Researcher: How does a small helical binder hold a surface where exposed hydrophobic side chains sit among histidines and charges? It must cover the greasy parts without stranding polar groups away from water. The target is a putative restriction endonuclease domain-containing protein from bacteria.

Target sequence: MADAIEIDNTEEKRKFTYADYLKWEGPERYQLIKGEAYMMASPSVEHQAILRELTIHFGSWLRGKPCQVFSAPLDVRLFPKKDNSDDTVVQPDLLVVCDKSKLAKNSINGAPELVVEILSPSNTHKELFLKFQYYLEAGVKEYWIINPESKHVLVHLFEDGHITSALYKENAAISVSVLPGLVINLGEIW

Starting minibinder: MTRVERDLKQFLKNYAELHDIDEKSPDVEEVLKYIRNFIYSQGLLLLRRLEREYGLSEEEREAFLSYTKRLAEKMMEEFKKILKERS

Predicted structure:
Amino acid sequence: MADAIEIDNTEEKRKFTYADYLKWEGPERYQLIKGEAYMMASPSVEHQAILRELTIHFGSWLRGKPCQVFSAPLDVRLFPKKDNSDDTVVQPDLLVVCDKSKLAKNSINGAPELVVEILSPSNTHKELFLKFQYYLEAGVKEYWIINPESKHVLVHLFEDGHITSALYKENAAISVSVLPGLVINLGEIW
Amino acid sequence: MTRVERDLKQFLKNYAELHDIDEKSPDVEEVLKYIRNFIYSQGLLLLRRLEREYGLSEEEREAFLSYTKRLAEKMMEEFKKILKERS
């Protein structure tokens, strides 16, 4: 029992909330995952180039349609509370929101329908598994993890508690499940 | 193998390939720990939904938790098999 739910808690750290997060300033950017702060690395040129191409493909297709694409920096509060006591604030590289009630002035309040994360060398397995868990819990429908080094994309579809996962290689075409009719040809984003 | 187990096995296979993990990778034990924690967390999430929708006795809740732990252990073994096949 303890082994299955044991979270590494040898690290004794203050737990932060969105209220705390709002007070932080400076050039460093952070994410909060269940009260733990994670410093974000500066993106590489390669990371930015992939993000640019994805933004073009999603943005061009979405023009005139109800869903909207956004790219980082932009705060996403996965479990928002009115008193700002929520403790999970992420900044996905790219996201799609179809439910306009989630759009606040300075944040997305609730789960985007689609989240894309582009890996950097600083990402840890701990961070990745936690994000996977909380994107699923929050109600994200489609979650992409892009590895620039291998040029592979792992796509997770979350539906009614089920997880469907598919790995796409360098030149594959990916049909975006939450945006029927949009196909991303991966050869165009590297 | 159930649908849940099949889906989890595919997730683990894809995770290993995405991160280029094999038996000799220094992070294997860390990944195994988070696989276990992830699966247990998914079981707890499902349990909360079932309790909300149907109500569960204490005995049913305990049996579900026991099943979730066994599932986590099974998937850790499947991951080890996947890594061996990749070597």
């Amino acid at each position: 029992m303890a082994d299955a739910i044991e979270i590494d808690n040898t690290e004794e750290k203050r737990k932060f909330t969105y209220a705390d997060y709002l007070k932080w300033e400076g050039p460093e950017r952070y994410q909060l995952i269940k009260g733990e702060a994670y410093m974000m690395a500066s993106p590489s040129v390669e990371h930015q180039a992939i993000l640019r191409e994805l933004t073009i493909h999603f943005g061009s297709w979405l023009r005139g349609k109800p869903c909207q694409v956004f790219s980082a920096p932009l705060d996403v509060r996965l479990f928002p509370k009115k008193d700002n006591s929520d403790d999970t604030v992420v900044q996905p590289d790219l996201l799609v929101v179809c439910d306009k009630s989630k759009l606040a002035k300075n944040s997305i309040n609730g789960a985007p329908e689609l989240v894309v994360e582009i890996l950097s060398p600083s990402n840890t397995h701990k961070e990745l598994f936690l994000k996977f868990q909380y994107y699923l819990e929050a109600g994200v429908k489609e979650y992409w993890i892009i590895n620039p080094e291998s040029k592979h994309v792992l796509v997770h579809l979350f539906e009614d508690g089920h997880i469907t996962s598919a790995l796409y290689k360098e030149n594959a075409a990916i049909s975006v499940s939450v945006l029927p009719g949009l196909v991303i040809n991966l050869g165009e984003i590297w | 193998m159930t649908r849940v187990e099949r889906d989890l096995k595919q997730f683990l296979k894809n995770y290993a390939e995405l991160h280029d993990i094999d038996e000799k990778s220094p992070d294997v034990e860390e990944v195994l720990k988070y696989i276990r924690n992830f699966i247990y967390s998914q079981g707890l999430l499902l349990l909360r939904r079932l309790e909300r929708e149907y109500g569960l006795s204490e005995e049913e809740r305990e049996a579900f938790l026991s099943y979730t732990k066994r599932l986590a252990e099974k998937m850790m073994e499947e991951f080890k098999k996947i890594l061996k096949e990749r070597s």

Modeller: All structures and outcomes here come from computation, and none is an experimental measurement. The binder's first two helices lie across a target helix bearing His125, Phe129 and Gln133, and neighboring strands bearing Leu154, Ile163 and Leu167. Every residue we mention above 100 is the target's; the others are the binder's.

Researcher: What happens with L18K+N37I?

Modeller: Predicted affinity falls sharply. Leu18, on helix 1, normally nestles among target Ile145, Leu154 and Leu167, while Asn37, on helix 2, has no lasting contact. The variant cannot be placed reliably on the target. Burying a charge in that hydrophobic patch is the likely problem, though the changes are not separated.

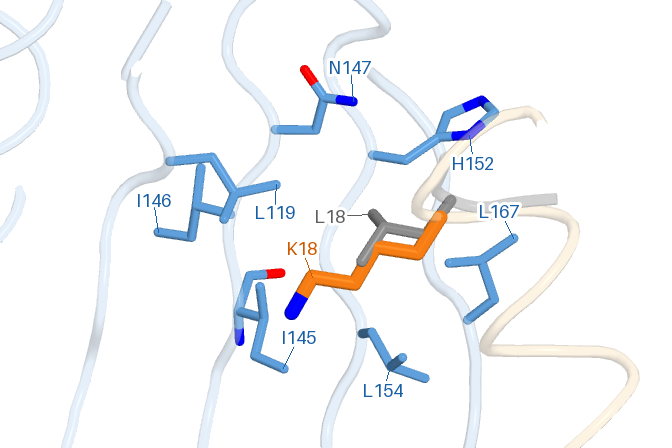
L18K overlaid on the earlier pose near Ile145, Leu154 and Leu167, with the old side chain gray, the new orange and target residues blue. Dashes in these pictures mark polar contacts in a single prediction; the text follows the consensus of the predictions, so the two can differ.

Researcher: And R3Q+F11L, both on helix 1?

Modeller: The prediction is essentially level, so the starting sequence remains the working design. Gln3 lets go of target His162. Leu11 gives up the phenylalanine's contact with Phe129 but keeps Phe132 and His156, suggesting that a smaller hydrophobe can serve here.

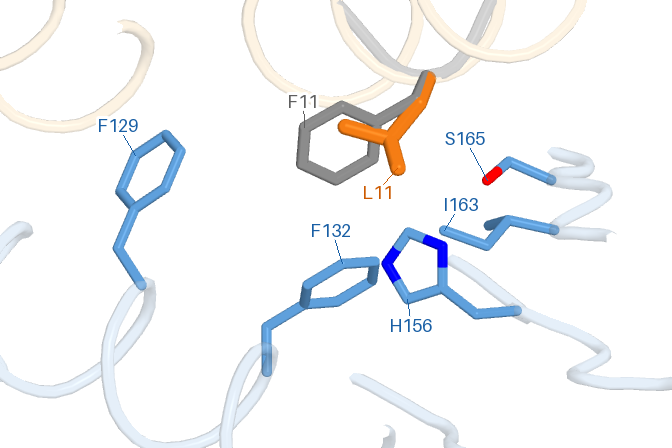
F11L beside target Phe129, Phe132 and His156.

Researcher: How does Y15L+F38D fare?

Modeller: It is a large predicted loss. Tyr15 hydrogen-bonds to target His125, and both it and Phe38 rest against Phe129, with Phe38 also covering Phe132 and Ile163. No dependable binding arrangement emerges for the variant. Removing both rings and putting a carboxylate against hydrophobic surface plausibly undoes the center of the interface.

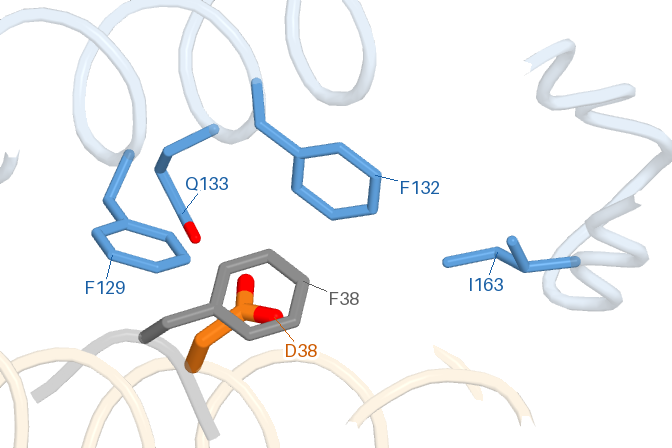
F38D with target Phe129, Phe132, Gln133 and Ile163.

Researcher: What about D7Y+R49I?

Modeller: That variant comes out behind in the prediction. Tyr7 lies along target Ile163, Thr164 and Ser165, where aspartate hardly reaches, and Ile49 loses arginine's faint contact with the Asp160 loop. Elsewhere, Ser41 loses its hydrogen bond to Gln133 and Gln42 leaves Leu136. The ring may gain surface at the expense of helix 2's fit.

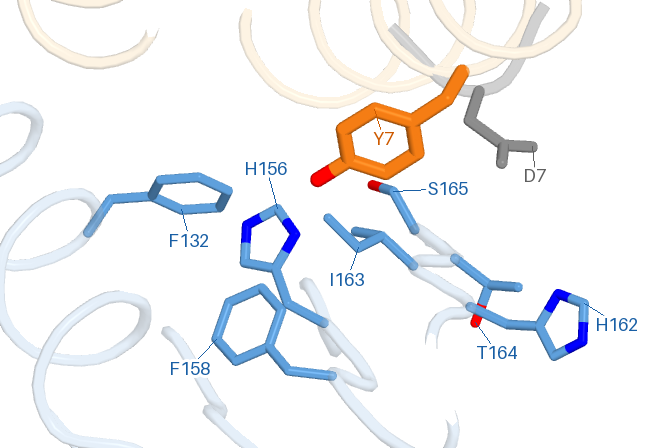
D7Y near target Ile163, Thr164 and Ser165.

Researcher: What does S41M do alone?

Modeller: Predicted affinity rises, and this becomes the working design. On helix 2, methionine gives up serine's hydrogen bond to target Gln133 but still lies against that residue. Val4 and Asp7 also pick up His162, with Asp7 forming a hydrogen bond. The longer nonpolar side chain may seat the binder better, while an exposed hydrogen bond is often worth little because water competes for it.

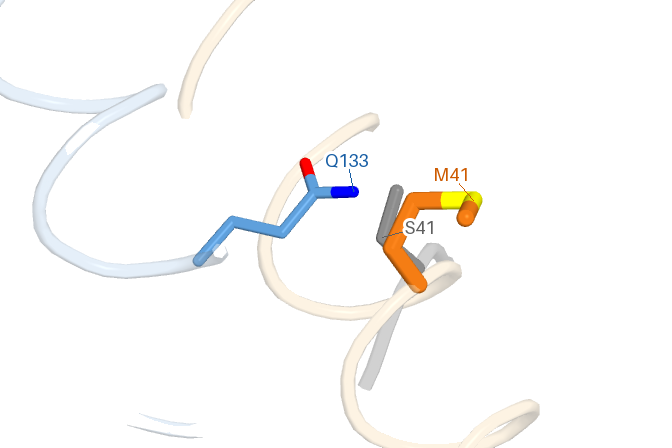
S41M beside target Gln133.

Researcher: And L45S, one turn along?

Modeller: There is no appreciable predicted change, and we keep leucine. Serine loses the contact with target Glu137, so that contact apparently contributes little.

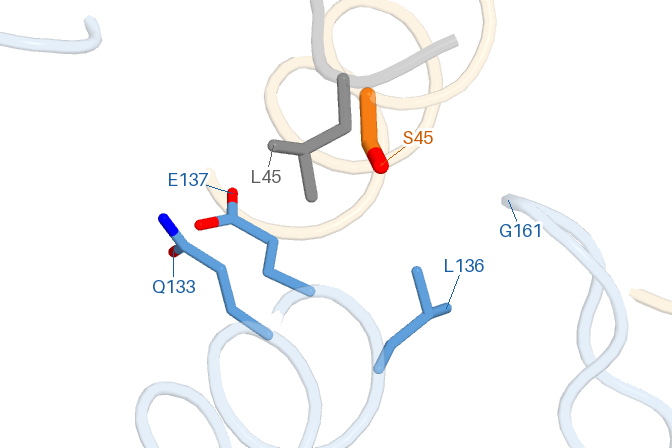
L45S near target Leu136 and Glu137.

Researcher: What comes of D7H+F11I+Q42S?

Modeller: The calculation strongly disfavors it. His7 loses the hydrogen bond to target His162. Ile11 retains only Ser165, leaving Phe129, Phe132, His156 and Ile163. Ser42 reaches neither Leu136 nor the Gly161 backbone that glutamine binds. Isoleucine branches close to the backbone and may fit less well than leucine, but any of these losses could matter.

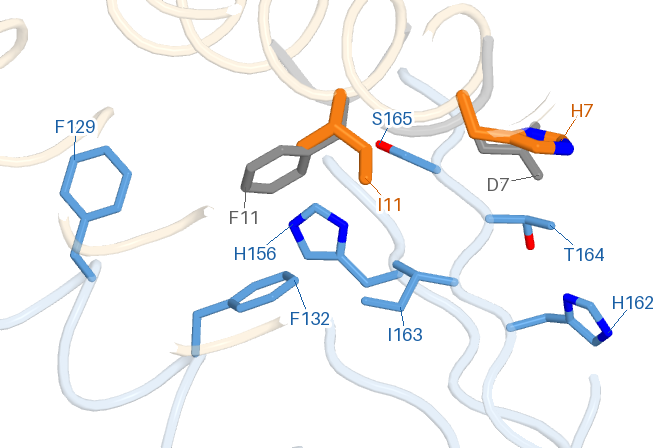
F11I and D7H near target Phe132, His156, His162 and Ser165.

Researcher: Suppose we enlarge side chains, with L18F+I35F+F38Y?

Modeller: Predicted affinity falls. Phe18 extends to target Leu119 and Val153 but loses the backbone hydrogen bond to Asn147. Phe35 stays on Phe129, and Tyr38 trades Gln133 for Ile163. The added bulk may displace the helices a little, since contacts from Val4, Asp7 and Phe11 also disappear.

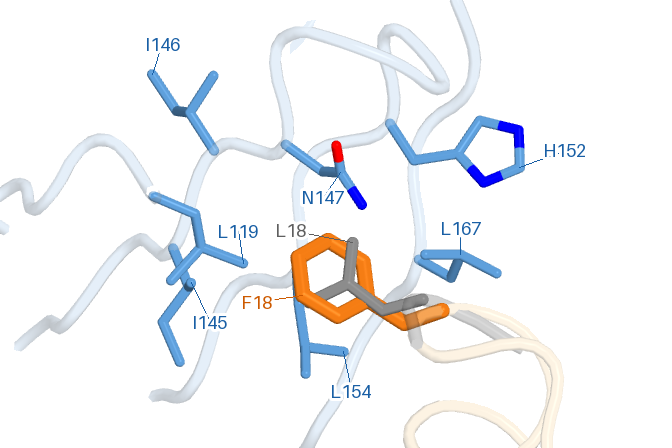
L18F among target Leu119, Ile145, Asn147 and Leu154.

Researcher: How about Q10D+R49K+A72L?

Modeller: This is a predicted loss. Lys49 drops arginine's hydrogen bond to the backbone of target Asp160. Position 10 only grazes Ser165 either way, and position 72, on helix 3, has no steady contact before or after. Phe11 also slips off Ile163 and Ser165, but the contacts do not identify which change is responsible.

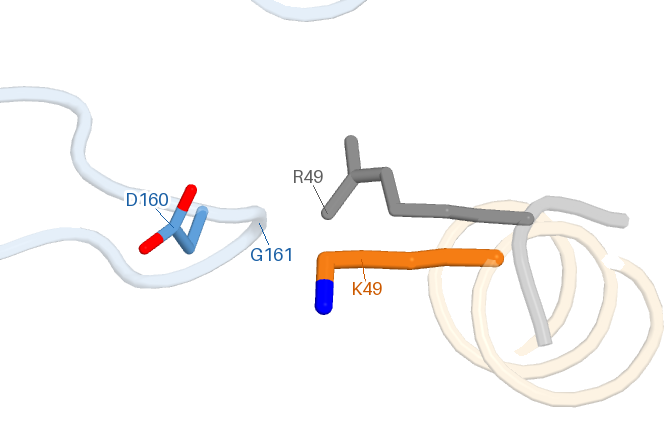
R49K near target Asp160 and Gly161.

Researcher: What does D27T+L46R give, on helix 2?

Modeller: A predicted gain, and both changes enter the working design. Thr27 stays against target His125 without aspartate's hydrogen bond. Arg46 settles on Gly161, whereas leucine merely brushes Asp160. A positive charge near that acidic loop could help, as could removing a charge beside His125; the pair shares the credit.

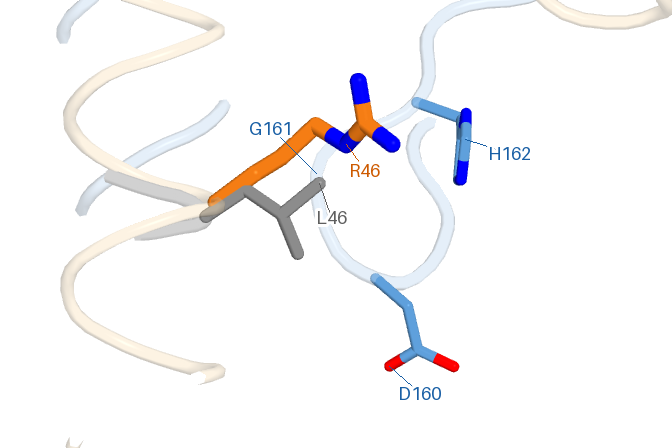
L46R beside target Asp160, Gly161 and His162.

Researcher: And the aromatic exchanges Y15W+Y34F?

Modeller: They come out far behind in the prediction. Trp15 still hydrogen-bonds to target His125, but its packing moves from that histidine to Leu128. Phe34 keeps Lys126 and Phe129 while also leaving His125. Keeping a hydrogen bond is apparently not enough, perhaps because the surrounding fit matters too.

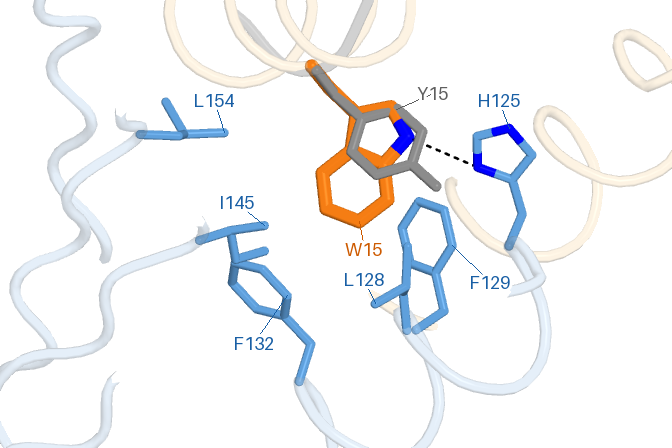
Y15W with target His125, Leu128, Phe129 and Phe132.

Researcher: What about R49K by itself?

Modeller: Predicted affinity holds steady, and arginine stays. In this working design, either side chain lies against target Asp160. That hints that the other changes contribute to the earlier loss involving Lys49, although the background now differs.

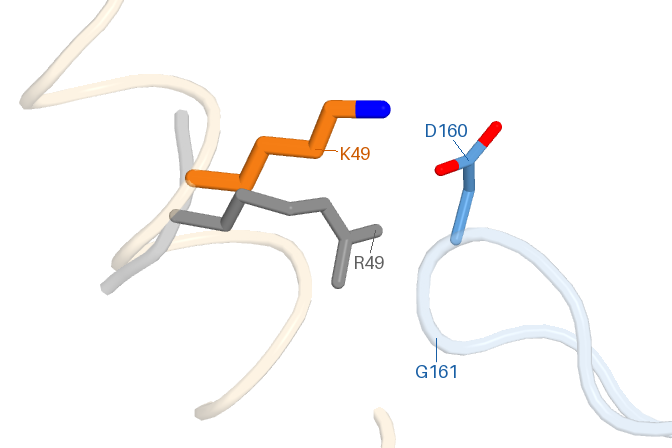
R49K beside target Asp160 and Gly161.

Researcher: How does D7E+F11Y compare?

Modeller: It is disfavored by the calculation. Glu7 leaves target Thr164 and hydrogen-bonds to His162 and the Ile163 backbone. Tyr11 keeps the aromatic neighbors but loses Ile163 and Ser165, and Asn14 loses a hydrogen bond to Ser165. The new bonds may draw helix 1 out of place, or the added hydroxyl may be awkward to bury.

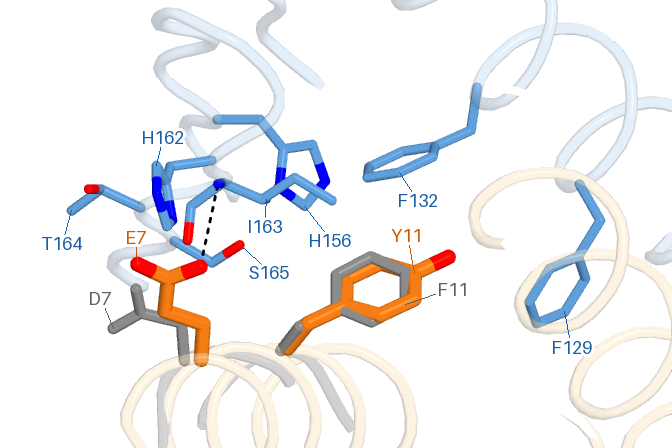
F11Y and D7E near target Phe132, His156, His162 and Ile163.

Researcher: What happens with Y15H+Y34F?

Modeller: Predicted affinity drops steeply. His15 touches only target Phe129, losing Phe132 and the hydrogen bond to His125, while Phe34 retains tyrosine's contacts. That points toward position 15, where tyrosine may offer the best match of reach and shape. Still, Y34F accompanies both the tryptophan and the histidine, so it cannot be cleared.

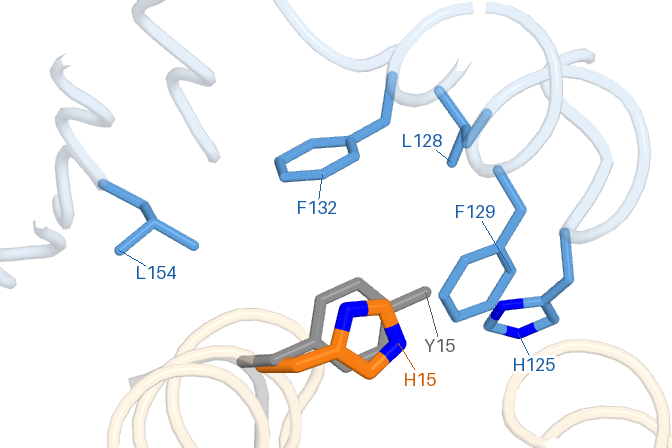
Y15H near target His125, Phe129 and Phe132.

Researcher: And adding acids, with R3E+F11E?

Modeller: The variant falls behind in the prediction. Glu3 loses a marginal contact with target His162, and Glu11 only skims the patch around Phe132 that phenylalanine fills. The binder shifts, and Asn14 loses its hydrogen bonds to Ser165. A carboxylate probably prefers water to this largely nonpolar surface.

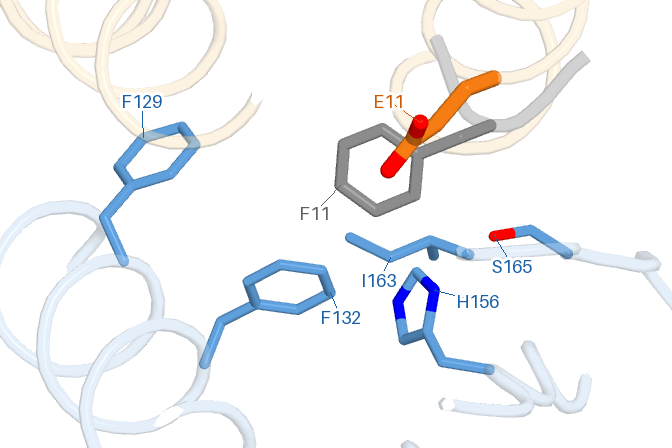
F11E near target Phe132, His156 and Ser165.

Researcher: What does H19W+I35F do?

Modeller: It brings a predicted loss. Trp19, on helix 1, adds target Leu128 to histidine's contacts with Leu119 and His125. Phe35 remains on Phe129, and Asp7 leaves Thr164. These contacts do not readily explain the result. I35F appears in both disfavored variants built from larger rings, but is never tested alone.

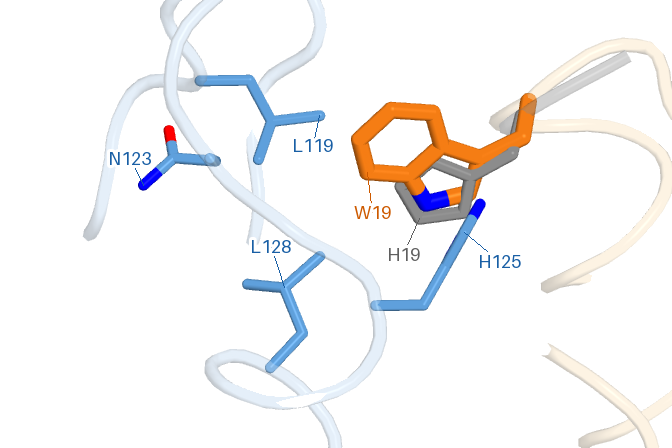
H19W beside target Leu119, His125 and Leu128.

Researcher: How about E17A+H19Q?

Modeller: The calculation finds little difference, so the working design stands. Ala17 gives up the salt bridge to target Lys169 and most of its contact with Leu167. Gln19 keeps His125 but leaves Leu119. These peripheral interactions seem dispensable, though new contacts, including Tyr15 with Leu128 and Phe38 with Leu136, may compensate.

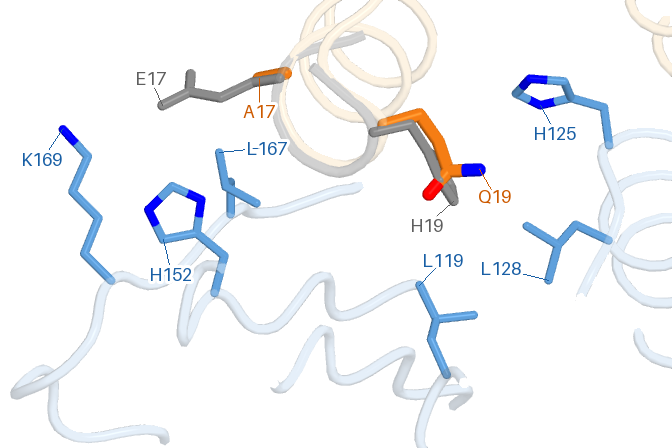
H19Q and E17A near target Leu119, His125, Leu167 and Lys169.

Researcher: And Y34L+Q42V+L45F, along helix 2?

Modeller: That comes out ahead in the prediction, and all three changes are kept. Leu34 preserves tyrosine's contacts with target His125, Lys126 and Phe129. Val42 exchanges a hydrogen bond to the Gly161 backbone for packing there, and stays on Leu136. Phe45 reaches Leu136 as well as Glu137. Better nonpolar coverage of Leu136 is a plausible reason, but no change is isolated.

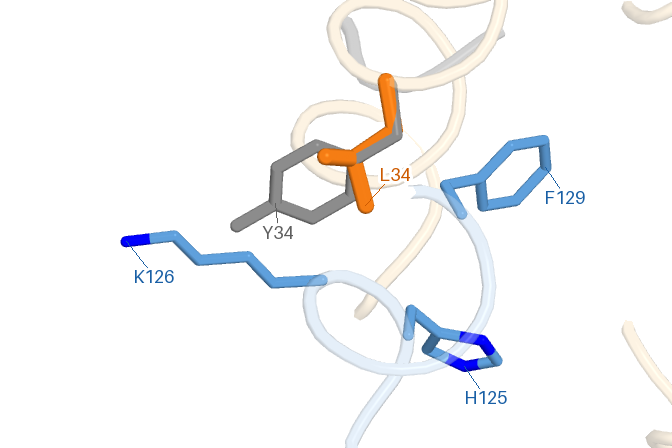
Y34L with target His125, Lys126 and Phe129.

Researcher: Which design is best overall?

Modeller: That one, combining D27T+Y34L+S41M+Q42V+L45F+L46R. Its predicted affinity is far above the starting design's, and its interface is modelled with confidence.

Final sequence: MTRVERDLKQFLKNYAELHDIDEKSPTVEEVLKLIRNFIYMVGLFRLRRLEREYGLSEEEREAFLSYTKRLAEKMMEEFKKILKERS

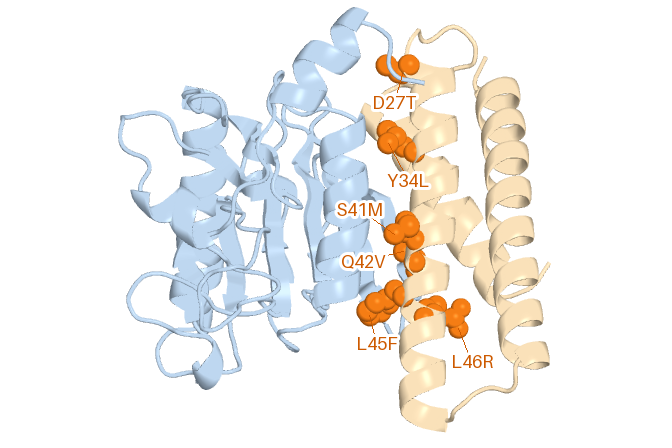
The final complex, with the target pale blue, the binder pale orange and side chains that differ from the start as orange spheres.

Researcher: So what does this target want from a binder?

Modeller: The predictions favor a closely fitted hydrophobic center, although most evidence comes from combined changes. On helix 1, that means phenylalanine or perhaps leucine at 11 against target Phe132, Tyr15 bonding to His125, and Leu18 between Ile145 and Leu154. Asn14 adds hydrogen bonds to Ser165. On helix 2, Leu34, Ile35 and Phe38 cover Phe129.

Further along, they favor methionine at 41 against target Gln133, Val42 and Phe45 over Leu136, and basic residues at 46 and 49 near the Asp160 loop. Thr27 sits against His125, while positions 3 and 17 appear more forgiving. Variants that put charges at 11, 18 or 38, replace Tyr15, or add bulk at 18, 19 and 35 are disfavored. An extra contact or hydrogen bond seems a poor bargain when it disturbs that central fit.